# Side-chain edits to a minibinder for a Streptomyces condensation domain-containing protein

Our target is a condensation domain-containing protein from Streptomyces.

Target sequence, possibly a single domain: MADPRGGDHQAQARYFAPLAVLDGEVLTGRQEELAQAVLEAVLLAGLRPYNAEAAADGEETGVGLTPSPGNNSALRVVWQQDAAATAHLPTDLCHAQQAAMHQALRTILAAHRFWIEDGPLGEAPLVLGRTRPGP

Starting binder: SLSEKEILKLFKEASTFEGSNITLIISKDGTATLIFGNEIKEFQITKAKQKKENEFQLFLENDKKRRVTAVLFIGKKALLKGSN

In silico complex, binder last:
Amino acid sequence: MADPRGGDHQAQARYFAPLAVLDGEVLTGRQEELAQAVLEAVLLAGLRPYNAEAAADGEETGVGLTPSPGNNSALRVVWQQDAAATAHLPTDLCHAQQAAMHQALRTILAAHRFWIEDGPLGEAPLVLGRTRPGP
Amino acid sequence: SLSEKEILKLFKEASTFEGSNITLIISKDGTATLIFGNEIKEFQITKAKQKKENEFQLFLENDKKRRVTAVLFIGKKALLKGSN
Repeated sequence: MADPRGGDHQAQARYFAPLAVLDGEVLTGRQEELAQAVLEAVLLAGLRPYNAEAAADGEETGVGLTPSPGNNSALRVVWQQDAAATAHLPTDLCHAQQAAMHQALRTILAAHRFWIEDGPLGEAPLVLGRTRPGP
Repeated sequence: SLSEKEILKLFKEASTFEGSNITLIISKDGTATLIFGNEIKEFQITKAKQKKENEFQLFLENDKKRRVTAVLFIGKKALLKGSN
């Protein structure tokens, strides 16, 4: 697969896009395009995409994606935590960790010019689209 | 750089902005119609900041207190028209 050292984050984003989708959900073409852009930003920020194939062993944490219900273009960006590790933590700690990561993701994605709809505290950010680069 | 009042006046001159899979239409009354996928939602522009010479950040809020942060590019020609 792509060499992770260089400016090949676009190729990594394409590789991880189908793997980062949660719960066997299916993305539309518009959602898949947005997913690749989101994961490229995530990788550039040094965060790992969720990998559903690795998660089958219960040891995977990373940035997951889920389609927005009833919308064919928007995505919710979720910090997915390792189920095995979280089984041994207090519930309030797991929630606090996830909420903190969701705030970080909101900040990172906004800096990358994504349009984000705010939600309740700790909720996974809803990404609506992205500003095209200027000339 | 432009003040917030000058930025809001510029955007209230009815403009259309397109991004990847998203369209924003700003009416003269400050209503912002956001089109994304199969949804159309209306917001009001509540705040604006100039990030760089041609780059602006808009804050949108609707009647259900949902908020959207958008980043837009505007060319120098449009800025000069809005400043007159």

All the structures and binding effects here are predicted; none is measured.

## The loop at binder position 19 and the neighbouring strands

Computed for glutamine in place of the binder's Gly19: much weaker binding to the target. This loop glycine only grazes the target's Arg130 and Arg132, and the variant has no reliable bound structure. Perhaps the loop needs a backbone shape that glycine adopts easily. The starting design remains our parent sequence, the one we keep editing until a variant beats it.

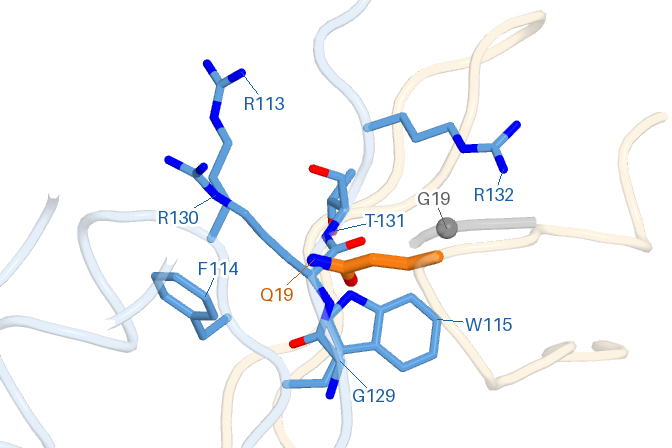
Glutamine (orange) in place of Gly19 (gray), overlaid on the parent pose, with target Arg113 to Trp115 and Gly129 to Arg132 in blue. The close-ups each come from a single predicted structure, whose polar contacts are dashed; the text counts only contacts that most of the models share.

Once we put histidine in place of Glu39, the predicted interaction is severely undermined. The glutamate sits on a strand, where it rests against the target's Asn71 and hydrogen-bonds to it. The variant cannot be placed with confidence, so we can only infer that a rigid ring reproduces that geometry poorly.

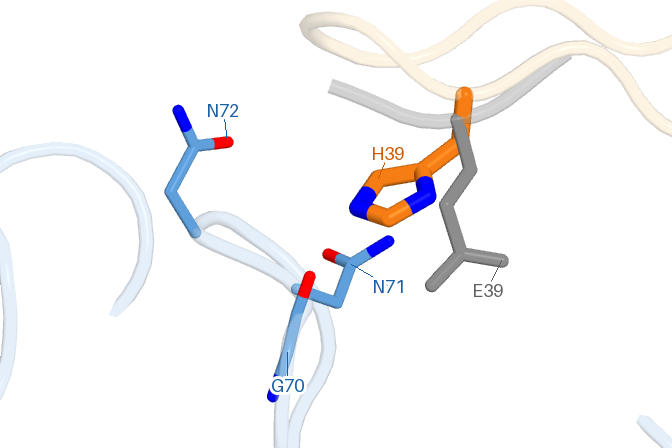
Histidine in place of Glu39, overlaid on the parent pose, with target Gly70, Asn71 and Asn72.

If we introduce aspartate in place of Phe36, we see far looser predicted binding. From its strand, the phenylalanine lies against the target's Asn71, Ala74 and Leu128, with a backbone hydrogen bond to Asn71. No dependable pose emerges for aspartate, which probably leaves a gap and brings charge to a partly nonpolar patch.

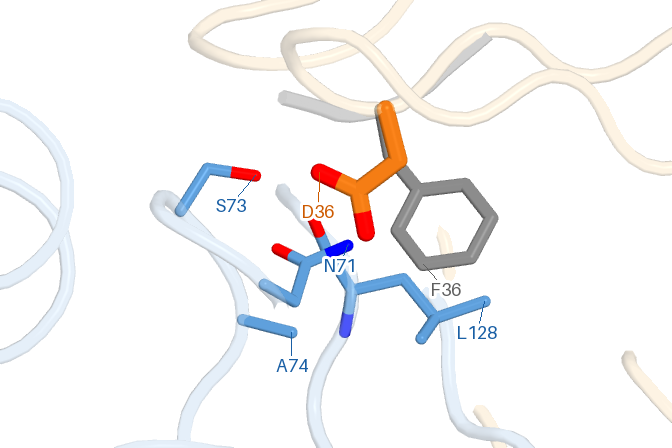
Aspartate in place of Phe36, overlaid on the parent pose, with target Asn71, Ser73, Ala74 and Leu128.

Within the binder, asparagine in place of Leu24 sharply decreases predicted affinity. This strand leucine touches the target's Trp115, whereas the variant's placement is uncertain. A polar amide is presumably a poor partner for that broad aromatic ring.

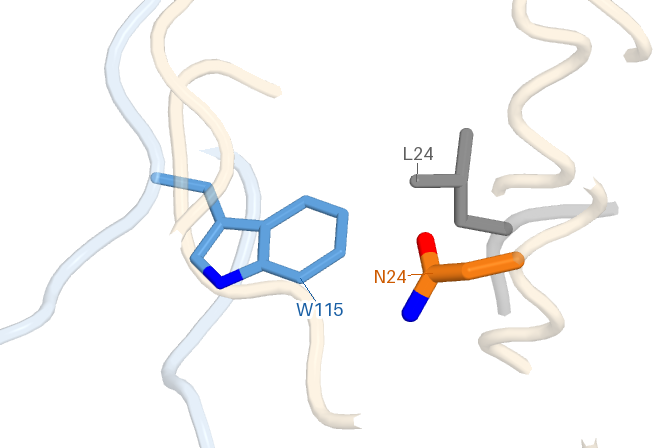
Asparagine in place of Leu24, overlaid on the parent pose, with target Trp115.

Now we evaluate asparagine in place of Glu39. This variant is expected to bind more weakly than the parent sequence. The drop is smaller than with histidine, though again there is no trustworthy pose. Asparagine can form hydrogen bonds, but it may be too short to reach the target's Asn71 as glutamate does.

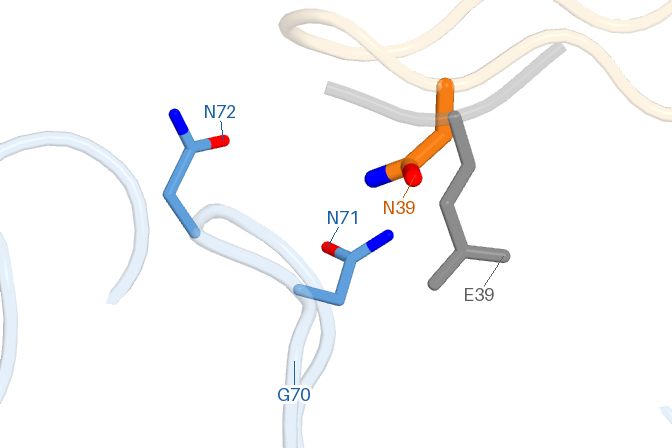
Asparagine in place of Glu39, overlaid on the parent pose, with target Gly70, Asn71 and Asn72.

For methionine in place of Phe36, the computed result is much weaker binding, with no settled complex. Taken with the aspartate variant, this suggests that being nonpolar is not enough. The patch around the target's Ala74 and Leu128 seems to need the bulk and flat shape of a ring.

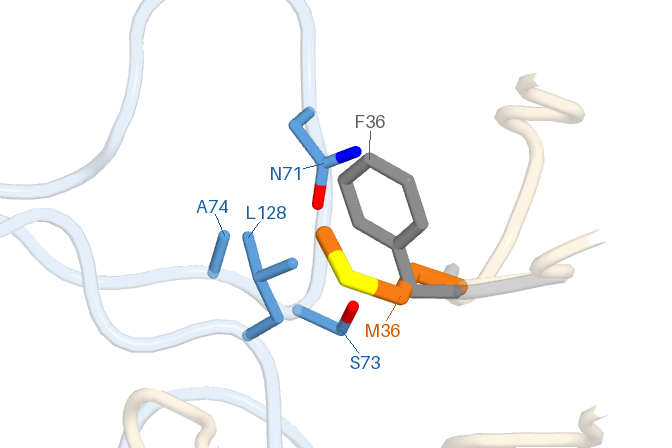
Methionine in place of Phe36, overlaid on the parent pose, with target Asn71, Ser73, Ala74 and Leu128.

Once glutamate stands in place of Ser20, the modelled interaction is strengthened. The loop serine holds the target's Arg130 through a hydrogen bond between backbones. Glutamate keeps that bond, lies along the arginine and forms a salt bridge with it, and this pairing of opposite charges plausibly explains the gain.

Nearby, binder Gly19 gains a backbone hydrogen bond to target Arg132, while binder Asn21 stops leaning on target Arg30. This variant becomes the parent sequence.

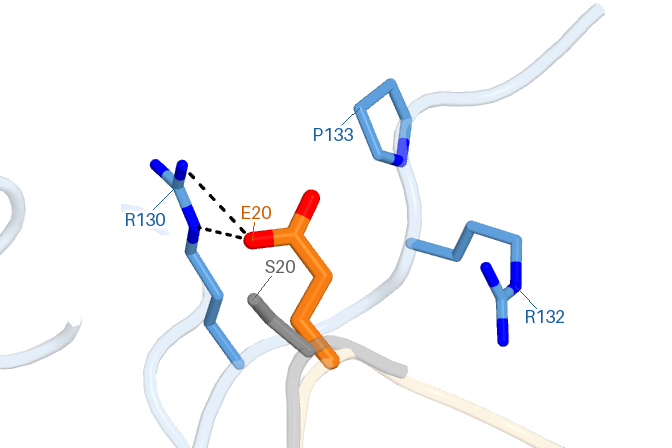
Glutamate in place of Ser20, with target Arg130, Arg132 and Pro133.

## Around the target's Trp115 strand

If we introduce leucine in place of Ser83, the prediction is far looser binding. The serine, in a loop at the binder's tail, has no lasting target contact. Leucine reaches the target's Trp115, and the whole binder shifts.

Binder Phe36, Phe73 and Leu80 gain contacts with target Trp115, Pro135 and Thr131, respectively. Meanwhile, binder Ile22, Leu24 and Phe36 lose their respective packing against target Leu128, Trp115 and Asn71. The new contacts apparently do not repay the lost ones, and serine stays.

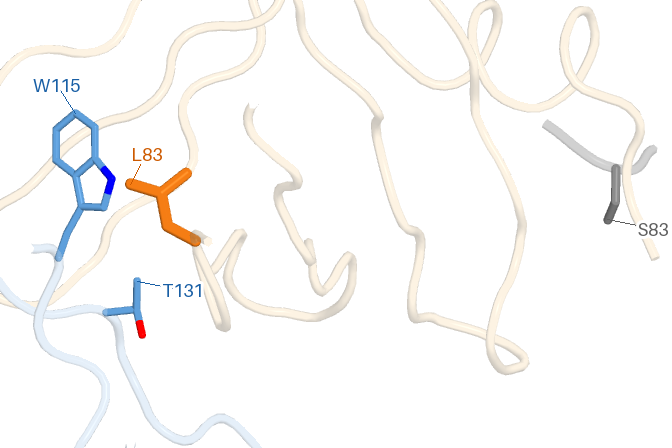
Leucine in place of Ser83, with the parent overlaid on the new pose, beside target Trp115 and Thr131.

Within the binder, phenylalanine in place of Ala70 greatly decreases computed affinity. The alanine touches the target's Trp115 from a strand that pairs with the target's backbone. The variant finds no convincing pose, probably because a ring cannot fit where a methyl group sits.

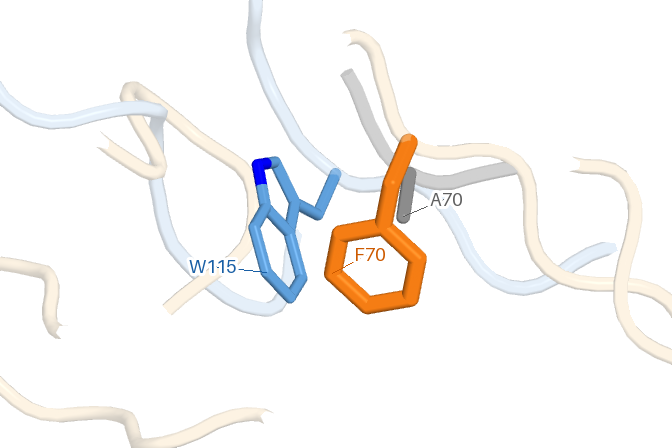
Phenylalanine in place of Ala70, overlaid on the parent pose, with target Trp115.

We next evaluate asparagine in place of Arg66. This variant is predicted to bind far more weakly than the parent sequence. The arginine, on that same binder strand, forms salt bridges with the target's Glu117 and Glu123, although it also lies near the target's positive Arg76. Short, neutral asparagine cannot make those bridges, which may be why its complex is poorly defined.

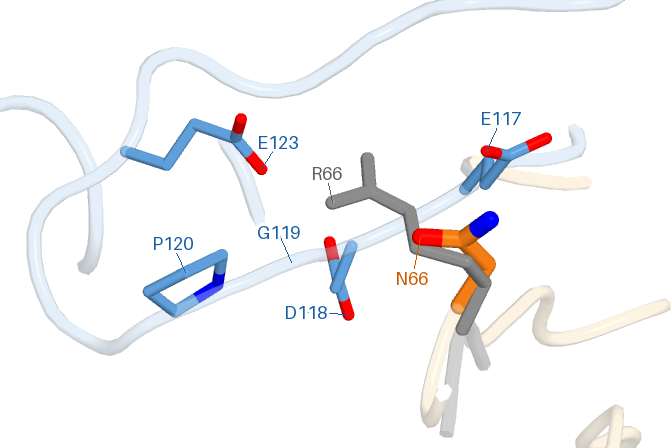
Asparagine in place of Arg66, overlaid on the parent pose, with target Glu117 to Pro120 and Glu123.

Computed for glycine in place of Glu55: weaker binding. In the parent sequence this strand glutamate only brushes the target's Arg113, and glycine makes no stable contact.

Elsewhere, binder Val68 gains contact with target Trp115, but binder Gly19 loses its hydrogen bond, Glu20 its salt bridge, and Val71 its packing against target Arg113. Glycine may loosen the strand, with effects that spread through the fold.

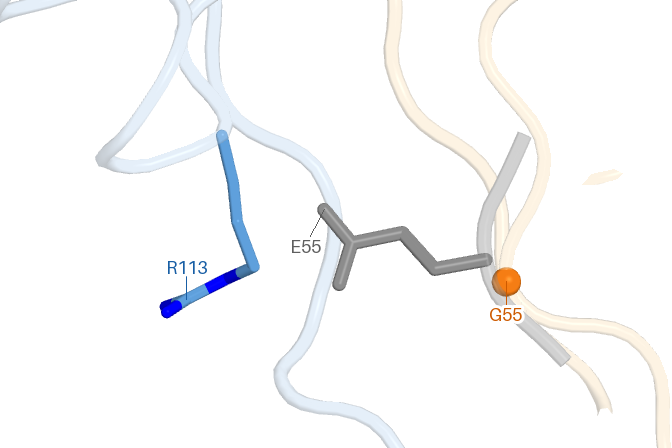
Glycine in place of Glu55, with target Arg113.

Once we put serine in place of Val68, the predicted interaction is badly undermined. Valine, on the pairing strand, nestles against the target's Glu117 and Leu128. Serine gives no reliable pose; being smaller and polar, it likely leaves that surface uncovered.

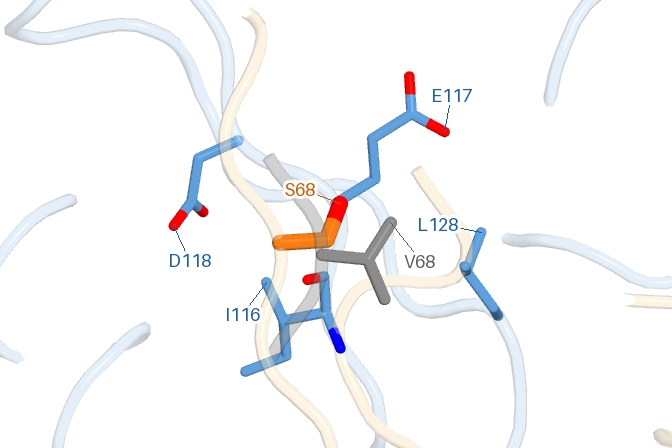
Serine in place of Val68, overlaid on the parent pose, with target Ile116, Glu117, Asp118 and Leu128.

If we introduce valine in place of Ile22, we see tighter predicted binding. At this strand position both residues touch the target's Trp115, Leu128 and Gly129, so the contacts do not explain the gain. A side chain one carbon smaller may simply fit more comfortably. Val22 joins Glu20 in the parent sequence.

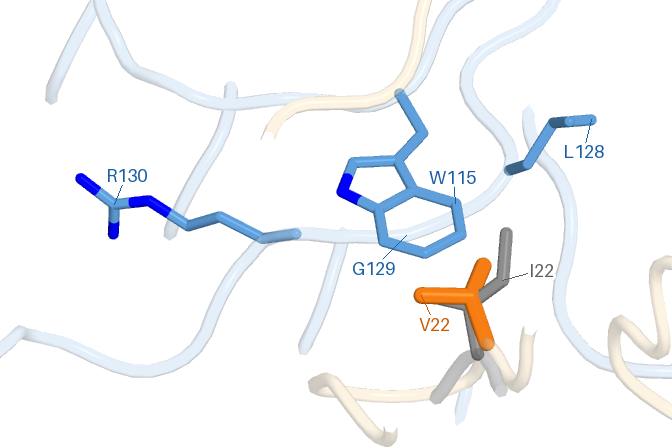
Valine in place of Ile22, with target Trp115, Leu128, Gly129 and Arg130.

## An outlying binder loop, and the target's Asn71 and Trp115

Within the binder, valine in place of Ala14 leaves predicted affinity about the same. Neither residue makes a persistent target contact from this loop, which fits the neutral result. We keep alanine.

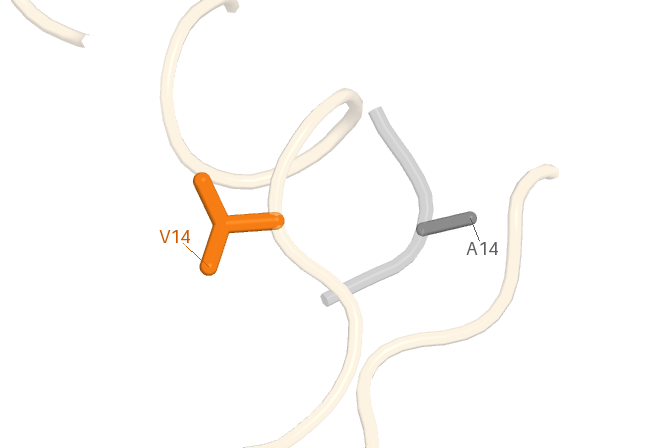
Valine in place of Ala14, with the parent overlaid on the new pose and no target residue near enough to draw.

Now we evaluate leucine in place of Glu39. This variant is expected to bind more weakly than the parent sequence. Leucine still rests against the target's Asn71, but the hydrogen bond is gone. Binder Asn38 picks up a hydrogen bond to that residue, while binder Arg67 loses its salt bridge with target Asp118.

Histidine, asparagine and leucine all fall short here, suggesting that the site prefers glutamate's combination of reach, charge and hydrogen bonding.

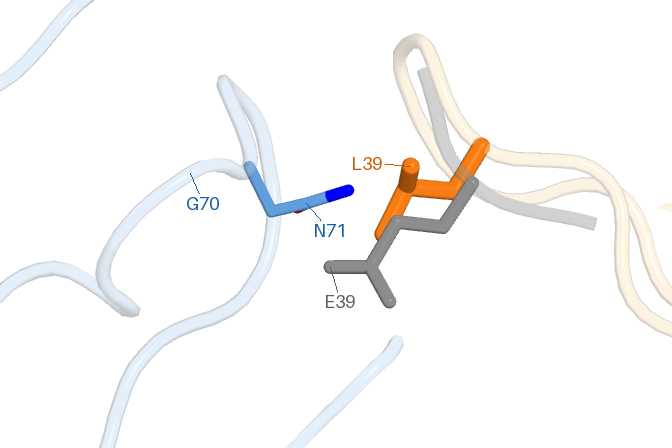
Leucine in place of Glu39, with target Gly70 and Asn71.

For valine in place of Leu72, the computed result is tighter binding. Both touch the target's Trp115 from the pairing strand, so the direct contact does not tell us why. Valine favors strand geometry and may seat this segment better. Binder Arg66 also no longer sits close to target Arg76, which could ease repulsion. We carry this edit forward.

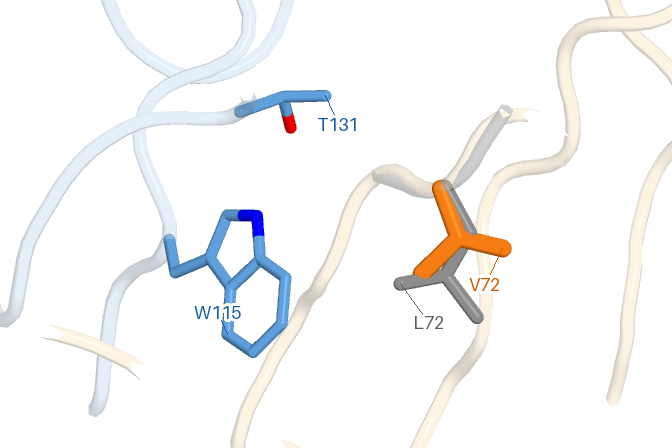
Valine in place of Leu72, with target Trp115 and Thr131.

## The whole interface

The best design has glutamate in place of Ser20 and valine in place of both Ile22 and Leu72. It is predicted to bind far better than the starting design, and its interface is modelled with confidence.

Its sequence: SLSEKEILKLFKEASTFEGENVTLIISKDGTATLIFGNEIKEFQITKAKQKKENEFQLFLENDKKRRVTAVVFIGKKALLKGSN

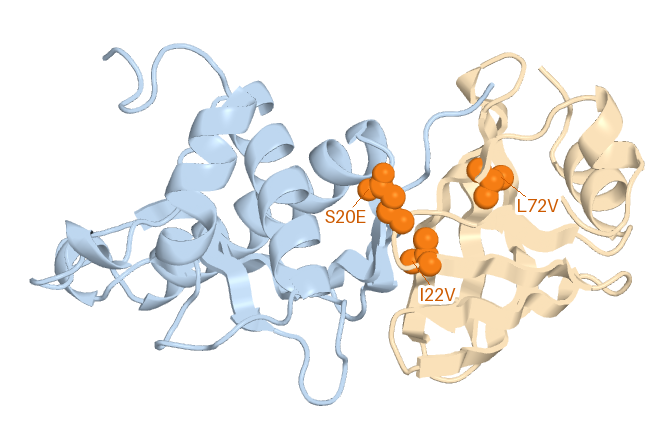
The whole complex, with the target pale blue, the binder pale orange, and binder Glu20, Val22 and Val72 as orange spheres.

So what does this target want? The predictions favor a closely fitted nonpolar surface over its Trp115 and Leu128, built from binder Val22, Leu24, Leu34, Val68, Ala70 and Val72, with an aromatic ring at position 36. Backbone hydrogen bonds from binder residues 67, 69 and 71 run alongside. Around this core, they favor binder Glu20 facing target Arg130, binder Glu39 facing target Asn71, and binder Arg66 facing target Glu117 and Glu123.

They also favor keeping the binder's Gly19 and Glu55, and they argue against small polar side chains at positions 24, 36 and 68, a bulky ring at 70, and leucine at 83. Near the target's Trp115, the predicted gains come from trimming side chains slightly while keeping them nonpolar.